# Reading the interface between a minibinder and a UfSP catalytic domain

The target was a UfSP1/2/DUB catalytic domain-containing protein from Deuterostomia, possibly a single domain of it: MVGTSFQARWTEEEKEEACLLRKMSLLSDVHRGLSFPGSPHRVALVSGSCLYFHYGCDGVDDRGWGCGYRTLQTLCSWLVSLADQQRVNPRPVPSVKEIQDSLVEMGDKPPSFAGSKDWIGTVEAALCLDHFYAVPGKLVHVPCGRELERELEALYGHFQGGGGPIMMGGDRDNSSKGLLGVCSGPTGHHLLVLDPHYYGRAGSLPKGELQTRGWVSWRGLESFEESSFYNLCLPQFWTKGSPPL

The starting design was a 70-residue minibinder: MTIEEKLEAAKGDGDKLLAVIVKDAMSQKTPEEGIEKTLENSEGVIEKKQKLIMRVVLAHLAEREKERKR

A model of the two together, with the target as the first chain:
Amino acid sequence: MVGTSFQARWTEEEKEEACLLRKMSLLSDVHRGLSFPGSPHRVALVSGSCLYFHYGCDGVDDRGWGCGYRTLQTLCSWLVSLADQQRVNPRPVPSVKEIQDSLVEMGDKPPSFAGSKDWIGTVEAALCLDHFYAVPGKLVHVPCGRELERELEALYGHFQGGGGPIMMGGDRDNSSKGLLGVCSGPTGHHLLVLDPHYYGRAGSLPKGELQTRGWVSWRGLESFEESSFYNLCLPQFWTKGSPPL
Amino acid sequence: MTIEEKLEAAKGDGDKLLAVIVKDAMSQKTPEEGIEKTLENSEGVIEKKQKLIMRVVLAHLAEREKERKR
């Protein structure tokens, strides 16, 4: 196993990639201004700021395999944004390559995983959040889409406490996506979904067009696959709670 | 399929491993015994850091199952 020298090269490469990501003009907070479904009685939205990571945004053509990486990058961008506000030099959002290399270094994946087109899910995301930011990722297993409603109070608590984006994944047929909020009203319960499957250069569509095309949208609980399991990764860091790292 | 066969088929996919582990552990007579037995039987398929994460998930589900049955 290659020790600290391998990570030291990543430190300089990480600085370069953070600069490149900023130059790519990734859109922030693409959910702002989106209309709520109906007239909800209860709403909780992600607080703070995050960047919209999606297929191909950094030059890697990851269509068909990259949605978990992009969702994790969006989660990381929220943590980076908070550290910037607190004038702490945060670890930059990791690249797809850095995510893969770190999972190999942790012993989670074999060496052949680096450079592959293999998916990651919420378990890998939780490992990465701890590895890169010392933030625990709480995983919640939902046996099928019908049982998502049982998690609503946990989702409300997370966002009301000032938590960041949540990663939703699970079965490979249920592609990874971000959750930015939850609401409840006369038309039922909805999750605010940030969909990483848009393929294009960073900033190629304005926020309004992303919303109109449904790349960020409120989705009713009934729209999720009834027979498929879901896993949620909730980063355990809140702007309204006790200050963690 | 046996639990071992399901675990091997899911190897390398943490989310599928979690689903298999949850289903096996929650099918046991007592949730506490099921959790530890399932995690022990998963040794060589799940990595040590994954085991810690999965133990926390299983403990949470076991508590929620107890509350539902009351």

The site included a helical stretch of the target from Thr122 to Asp130, a strand carrying Leu139 and His141, and loops bearing Asp108 and Phe229. The binder faced it mainly with helices 2 and 4. Below, residues numbered above 100 belong to the target, and the rest to the binder.

Nothing was tested at the bench; all structures and effects on binding were computed. Each candidate was made from the current lead, initially the starting design, and compared with it.

## Helix 2 and the target's helix and strand

The first candidate combined D15T and V57L. The binder's Asp15, in helix 2, lay against Gly121, Thr122 and Asn231, hydrogen-bonding to the Thr122 side chain and the backbone of Thr122 and Val123. Val57, in helix 4, rested on Leu139. The pair was predicted to weaken binding greatly, and no reliable pose emerged. Threonine probably could not reproduce aspartate's hydrogen bonds, although V57L may have contributed.

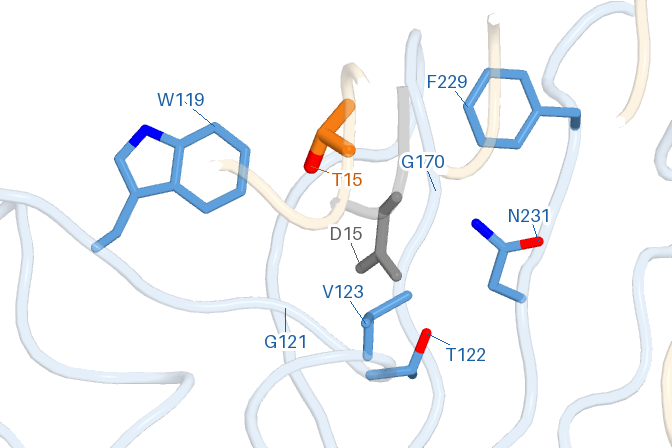
D15T, with the old side chain gray, the new one orange, and target residues including Thr122, Val123 and Asn231 blue. In every panel, a dashed line is a polar contact in that particular model; the discussion ignores those that don't recur across predictions.

D15W changed only that aspartate, exchanging its bonding group beside Thr122 and Val123 for an indole ring. This was predicted to destabilize the complex severely, and the binder could not be placed with confidence. Tryptophan cannot accept hydrogen bonds as a carboxylate does, and was probably too bulky as well.

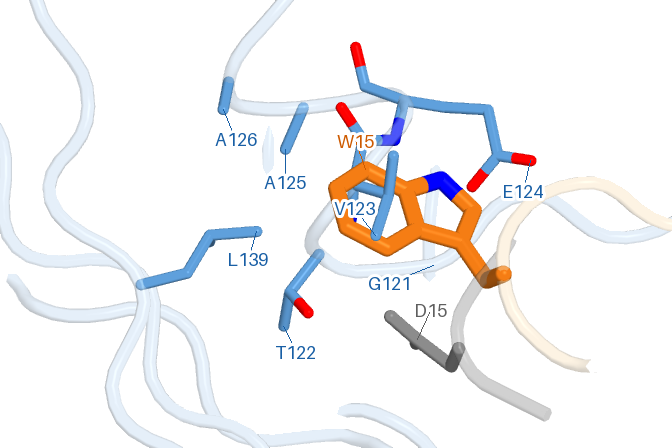
D15W laid onto the earlier pose, with target residues including Gly121, Thr122, Val123 and Glu124.

Further along helix 2, L18R replaced a leucine that only grazed Val123, Leu139, His141 and Asn231. Predicted binding weakened sharply, with no dependable pose. A long, charged side chain may have been hard to accommodate in this partly hydrophobic spot.

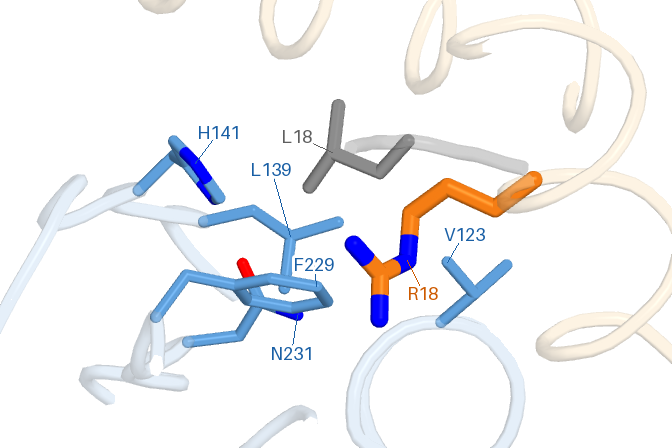
L18R among the target's Val123, Leu139, His141, Phe229 and Asn231.

## The far end of helix 4

H60F put phenylalanine in place of a binder histidine that had no lasting contact with the target. The mutation was predicted to stabilize the complex greatly, and this candidate became the current lead. Phe60 merely brushed Lys138. Elsewhere, the binder's Met54 settled against Val123, while its Arg64 lost a hydrogen bond to the Arg150 backbone. A less polar ring may have helped seat helix 4, but these contacts did not explain so large a gain.

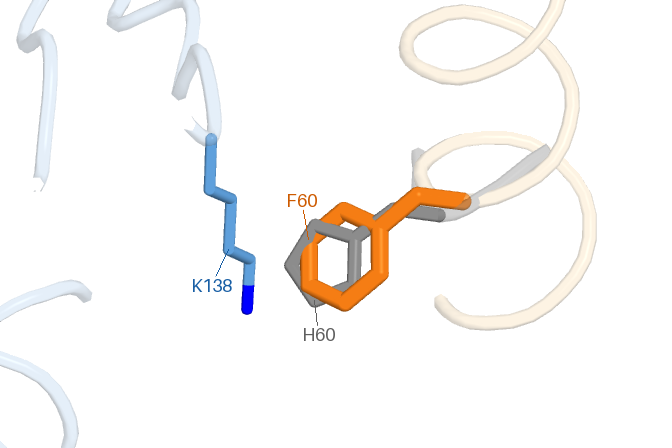
H60F beside the target's Lys138.

## Around the target's Phe229, Thr122 and Asp108

With Phe60 carried forward, the next candidate paired A19V with Q50S. Ala19, in helix 2, touched Phe229. Gln50, in helix 4, hydrogen-bonded to Asp108 and Glu124 and lay against Val123. Together the mutations were predicted to weaken binding substantially. Val19 still met Phe229, but Ser50 made no consistent contact, the binder shifted, and its Ile53 left Leu139. Either valine's branching or serine's short reach could have disturbed the fit.

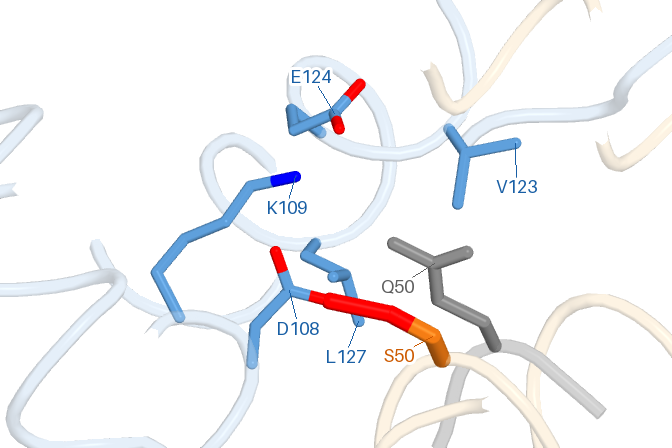
Q50S with the target's Asp108, Lys109, Val123, Glu124 and Leu127.

A19L, on its own, enlarged the binder's alanine beside Phe229. The prediction was a heavily destabilized complex without a trustworthy pose. Leucine's forked side chain may have needed more room than this position offered.

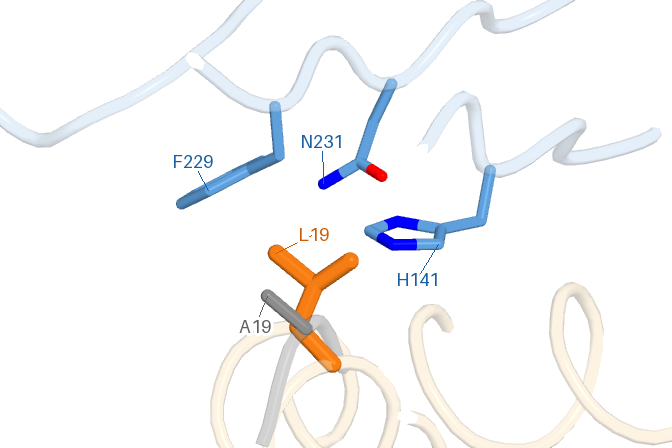
A19L overlaid on the earlier pose, near the target's His141, Phe229 and Asn231.

D15Q substituted a longer, neutral amide for the aspartate, which in the current lead hydrogen-bonded to Thr122, Val123 and Asn231. It was predicted to weaken binding drastically, leaving the binder's placement uncertain. Polarity alone seemed insufficient. Thr122 and Val123 began a target helix, where exposed backbone NH groups likely favored a short, negatively charged partner, even with Glu124 nearby.

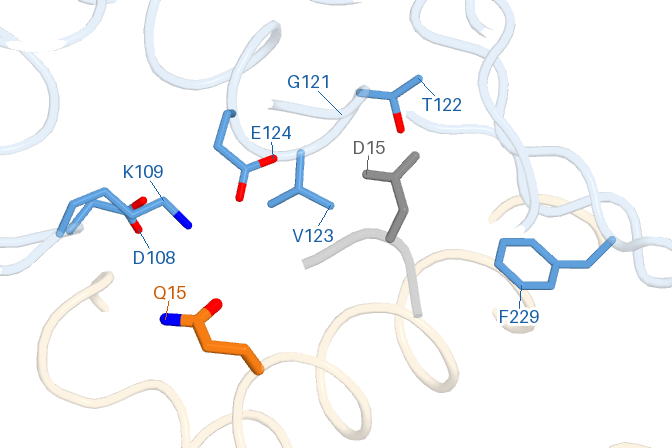
D15Q laid onto the earlier pose, with target residues including Thr122, Val123 and Glu124.

A19Q brought glutamine to the spot where the binder's alanine met Phe229. Predicted binding was essentially unchanged, and the mutation was not kept. Gln19 lay against both Phe229 and His141. Size alone therefore could not explain the leucine result; perhaps glutamine, slimmer near the backbone, could bend clear where leucine could not.

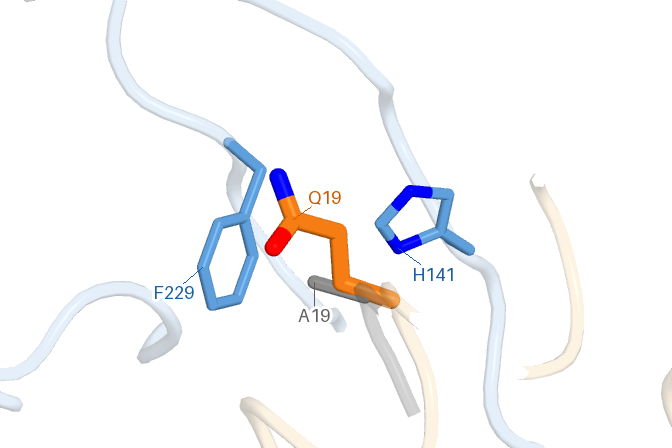
A19Q next to the target's His141 and Phe229.

In helix 4, E47Y and Q50I replaced a glutamate resting on Asp108 and the glutamine bonded to Asp108 and Glu124. This combination was predicted to destabilize the complex badly, and it yielded no convincing pose. More hydrophobic side chains may have suited those acidic neighbors poorly, though neither mutation was examined alone.

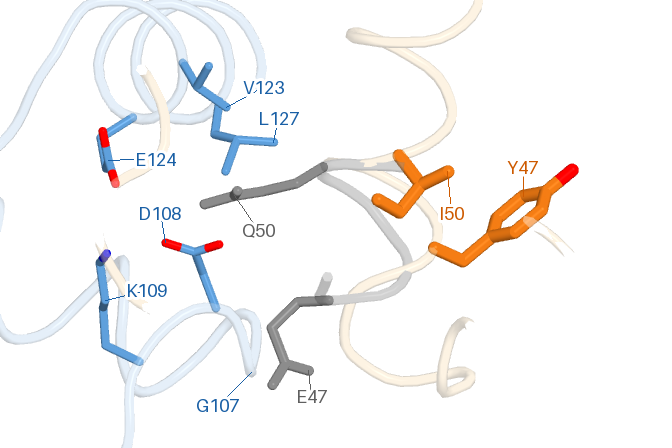
Q50I and E47Y with target residues including Asp108, Lys109 and Glu124.

## The hydrophobic patch and its rim

L18I reshaped a helix 2 leucine that lightly touched Leu139, His141 and Asn231, while I53A trimmed a helix 4 isoleucine seated on Leu127 and Leu139. The candidate was predicted to weaken binding. Ile18 met His141, but Ala53 had no stable contact. The pose moved, and the binder's Lys49 formed a salt bridge with Asp108 as Glu47 and Gln50 let go of it. Lys49 also reached Val123 and neared the like-charged Lys109. Reduced hydrophobic coverage was a plausible cause of the decline.

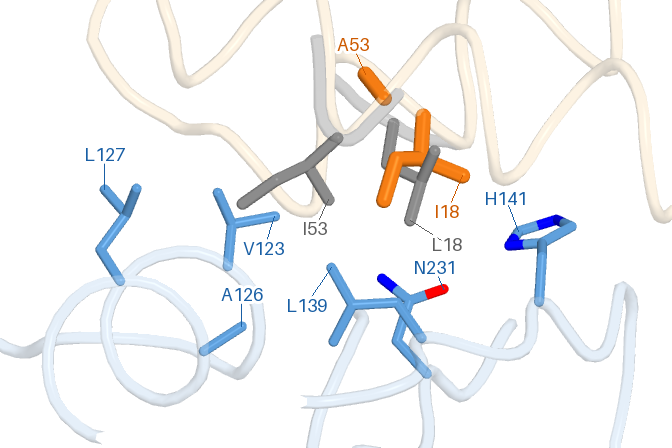
L18I and I53A with target residues including Leu127, Leu139 and His141.

G14M came with V57I. Gly14, at the start of helix 2, skimmed Val123 and Glu124, and Val57 leaned on Leu139. A strong destabilization was predicted. Met14 pressed against Val123, but Ile57 held no steady contact, and the binder moved. Its Gly12 lost a backbone hydrogen bond to Lys109, Gln50 lost its bond to Asp108, and Glu47 slipped off Asp108. Adding a side chain at position 14 may have pried this edge away, though V57I could also have mattered.

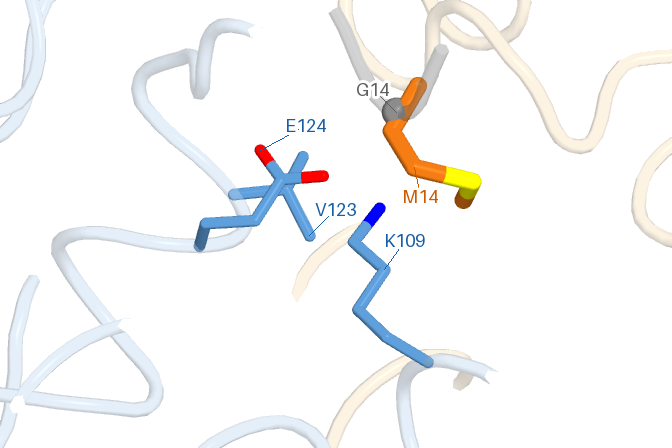
G14M beside the target's Lys109, Val123 and Glu124.

Another candidate joined D13E, at a binder loop residue touching Trp119, with K49I, at a helix 4 lysine lying across Leu127. It was predicted to weaken binding greatly and gave no credible pose. With no new contacts to inspect, the cause stayed unclear, although isoleucine lacks both lysine's reach and a charge that might complement nearby acidic target residues.

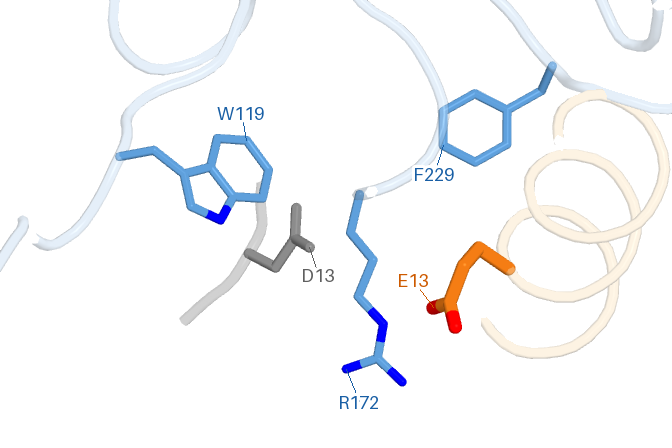
D13E superimposed on the earlier pose, with the target's Trp119, Arg172 and Phe229.

## Helices 2 and 4 around Val123

D15V and Q50H altered both helices, replacing the aspartate bonded to Thr122, Val123 and Asn231 and the glutamine bonded to Asp108 and Glu124. The complex was predicted to be far less stable, and its arrangement was unresolved. Given the earlier substitutions at position 15, losing the carboxylate was probably enough; histidine's share was unknown.

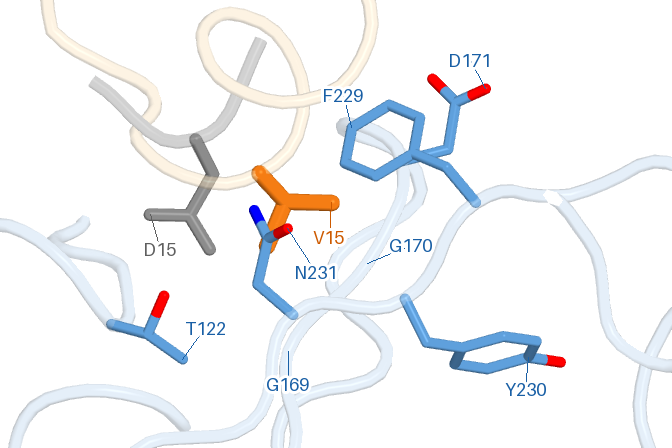
D15V laid onto the earlier pose, with target residues including Thr122, Gly170, Phe229 and Asn231.

V22L enlarged a helix 2 valine resting on His141, and Q50R put arginine in place of the glutamine bonded to Asp108 and Glu124. These mutations were predicted to strengthen binding greatly, and both joined Phe60 in the current lead. Leu22 stayed on His141, while Arg50 made no persistent target contact. In a shifted pose, the binder's Ile46 settled onto Gly107, Asp108 and Leu127. Meanwhile Glu47 left Asp108, Ile53 left Leu127, and Asp15 lost its backbone hydrogen bond with Asn231. The gain may have come from this reseating, and could not be assigned to either mutation alone.

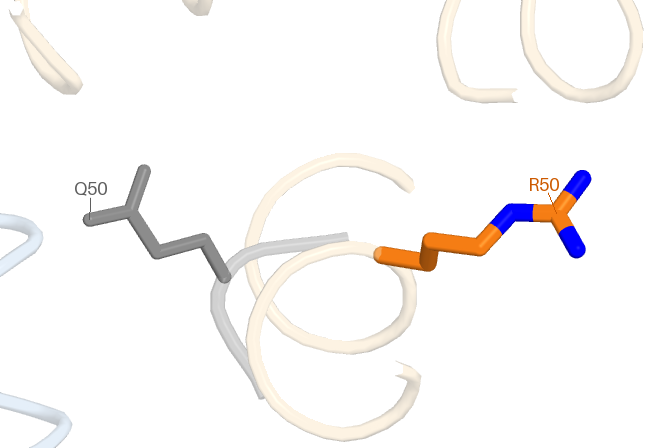
Q50R, with the old binder laid onto the new pose and no target residue near enough to be drawn.

From that lead, D15V replaced the aspartate still bonded to Thr122 and Val123, and L18I changed a leucine now resting on Val123. The pair was predicted to destabilize the complex severely. Val15 touched Phe229 and Ile18 met Val123 and His141, but the aspartate's hydrogen bonds were gone, and the binder's Ile46 came off Leu127. The added hydrophobic contact apparently could not replace the polar anchor.

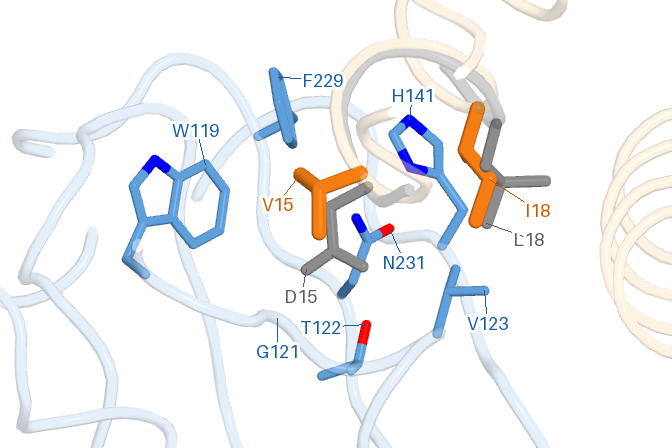
D15V and L18I with target residues including Thr122, Val123, His141 and Phe229.

## What this target wants from a binder

The best design carried V22L, Q50R and H60F, which together were predicted to strengthen binding greatly over the start: MTIEEKLEAAKGDGDKLLAVILKDAMSQKTPEEGIEKTLENSEGVIEKKRKLIMRVVLAFLAEREKERKR

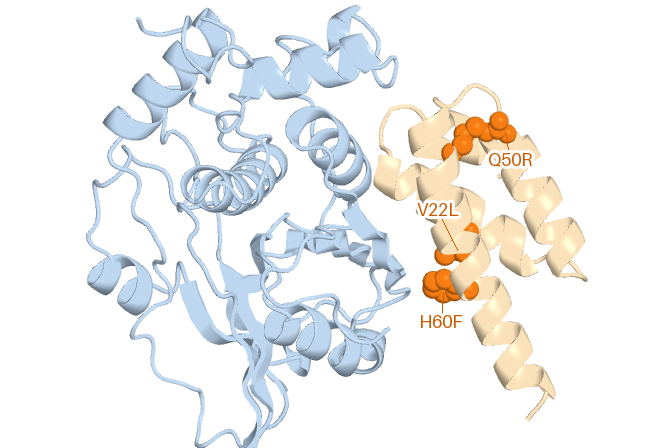
The whole final complex, with the target pale blue, the binder pale orange, and side chains that differ from the start as orange spheres.

The predictions most consistently favored aspartate at binder position 15, apparently capping the target helix at Thr122 and Val123. Beside it, Gly12 and Gly14 made backbone hydrogen bonds to Lys109 and Glu124. Hydrophobic side chains continued along helix 2, with Leu18 on Val123, Ala19 on Phe229 and Leu22 on His141. Glutamine was also tolerated at 19.

In the favored pose, the binder's Ile46 covered Leu127 and the Asp108 loop, Leu52 and Val56 covered Leu139, and Phe60 lay on His141 and Pro143. Positive charges lined the rim, with Lys48 pairing with Asp130 and Lys49 with Asp108. Several of these roles rested on the modelled structure alone, and Gln50's hydrogen bonds were dispensable in this arrangement.

The predictions argued against replacing Asp15, or placing arginine at 18 or leucine at 19. Less certainly, because the mutations came in pairs, they also disfavored bulk at 14, alanine at 53, and hydrophobic replacements at 47, 49 and 50.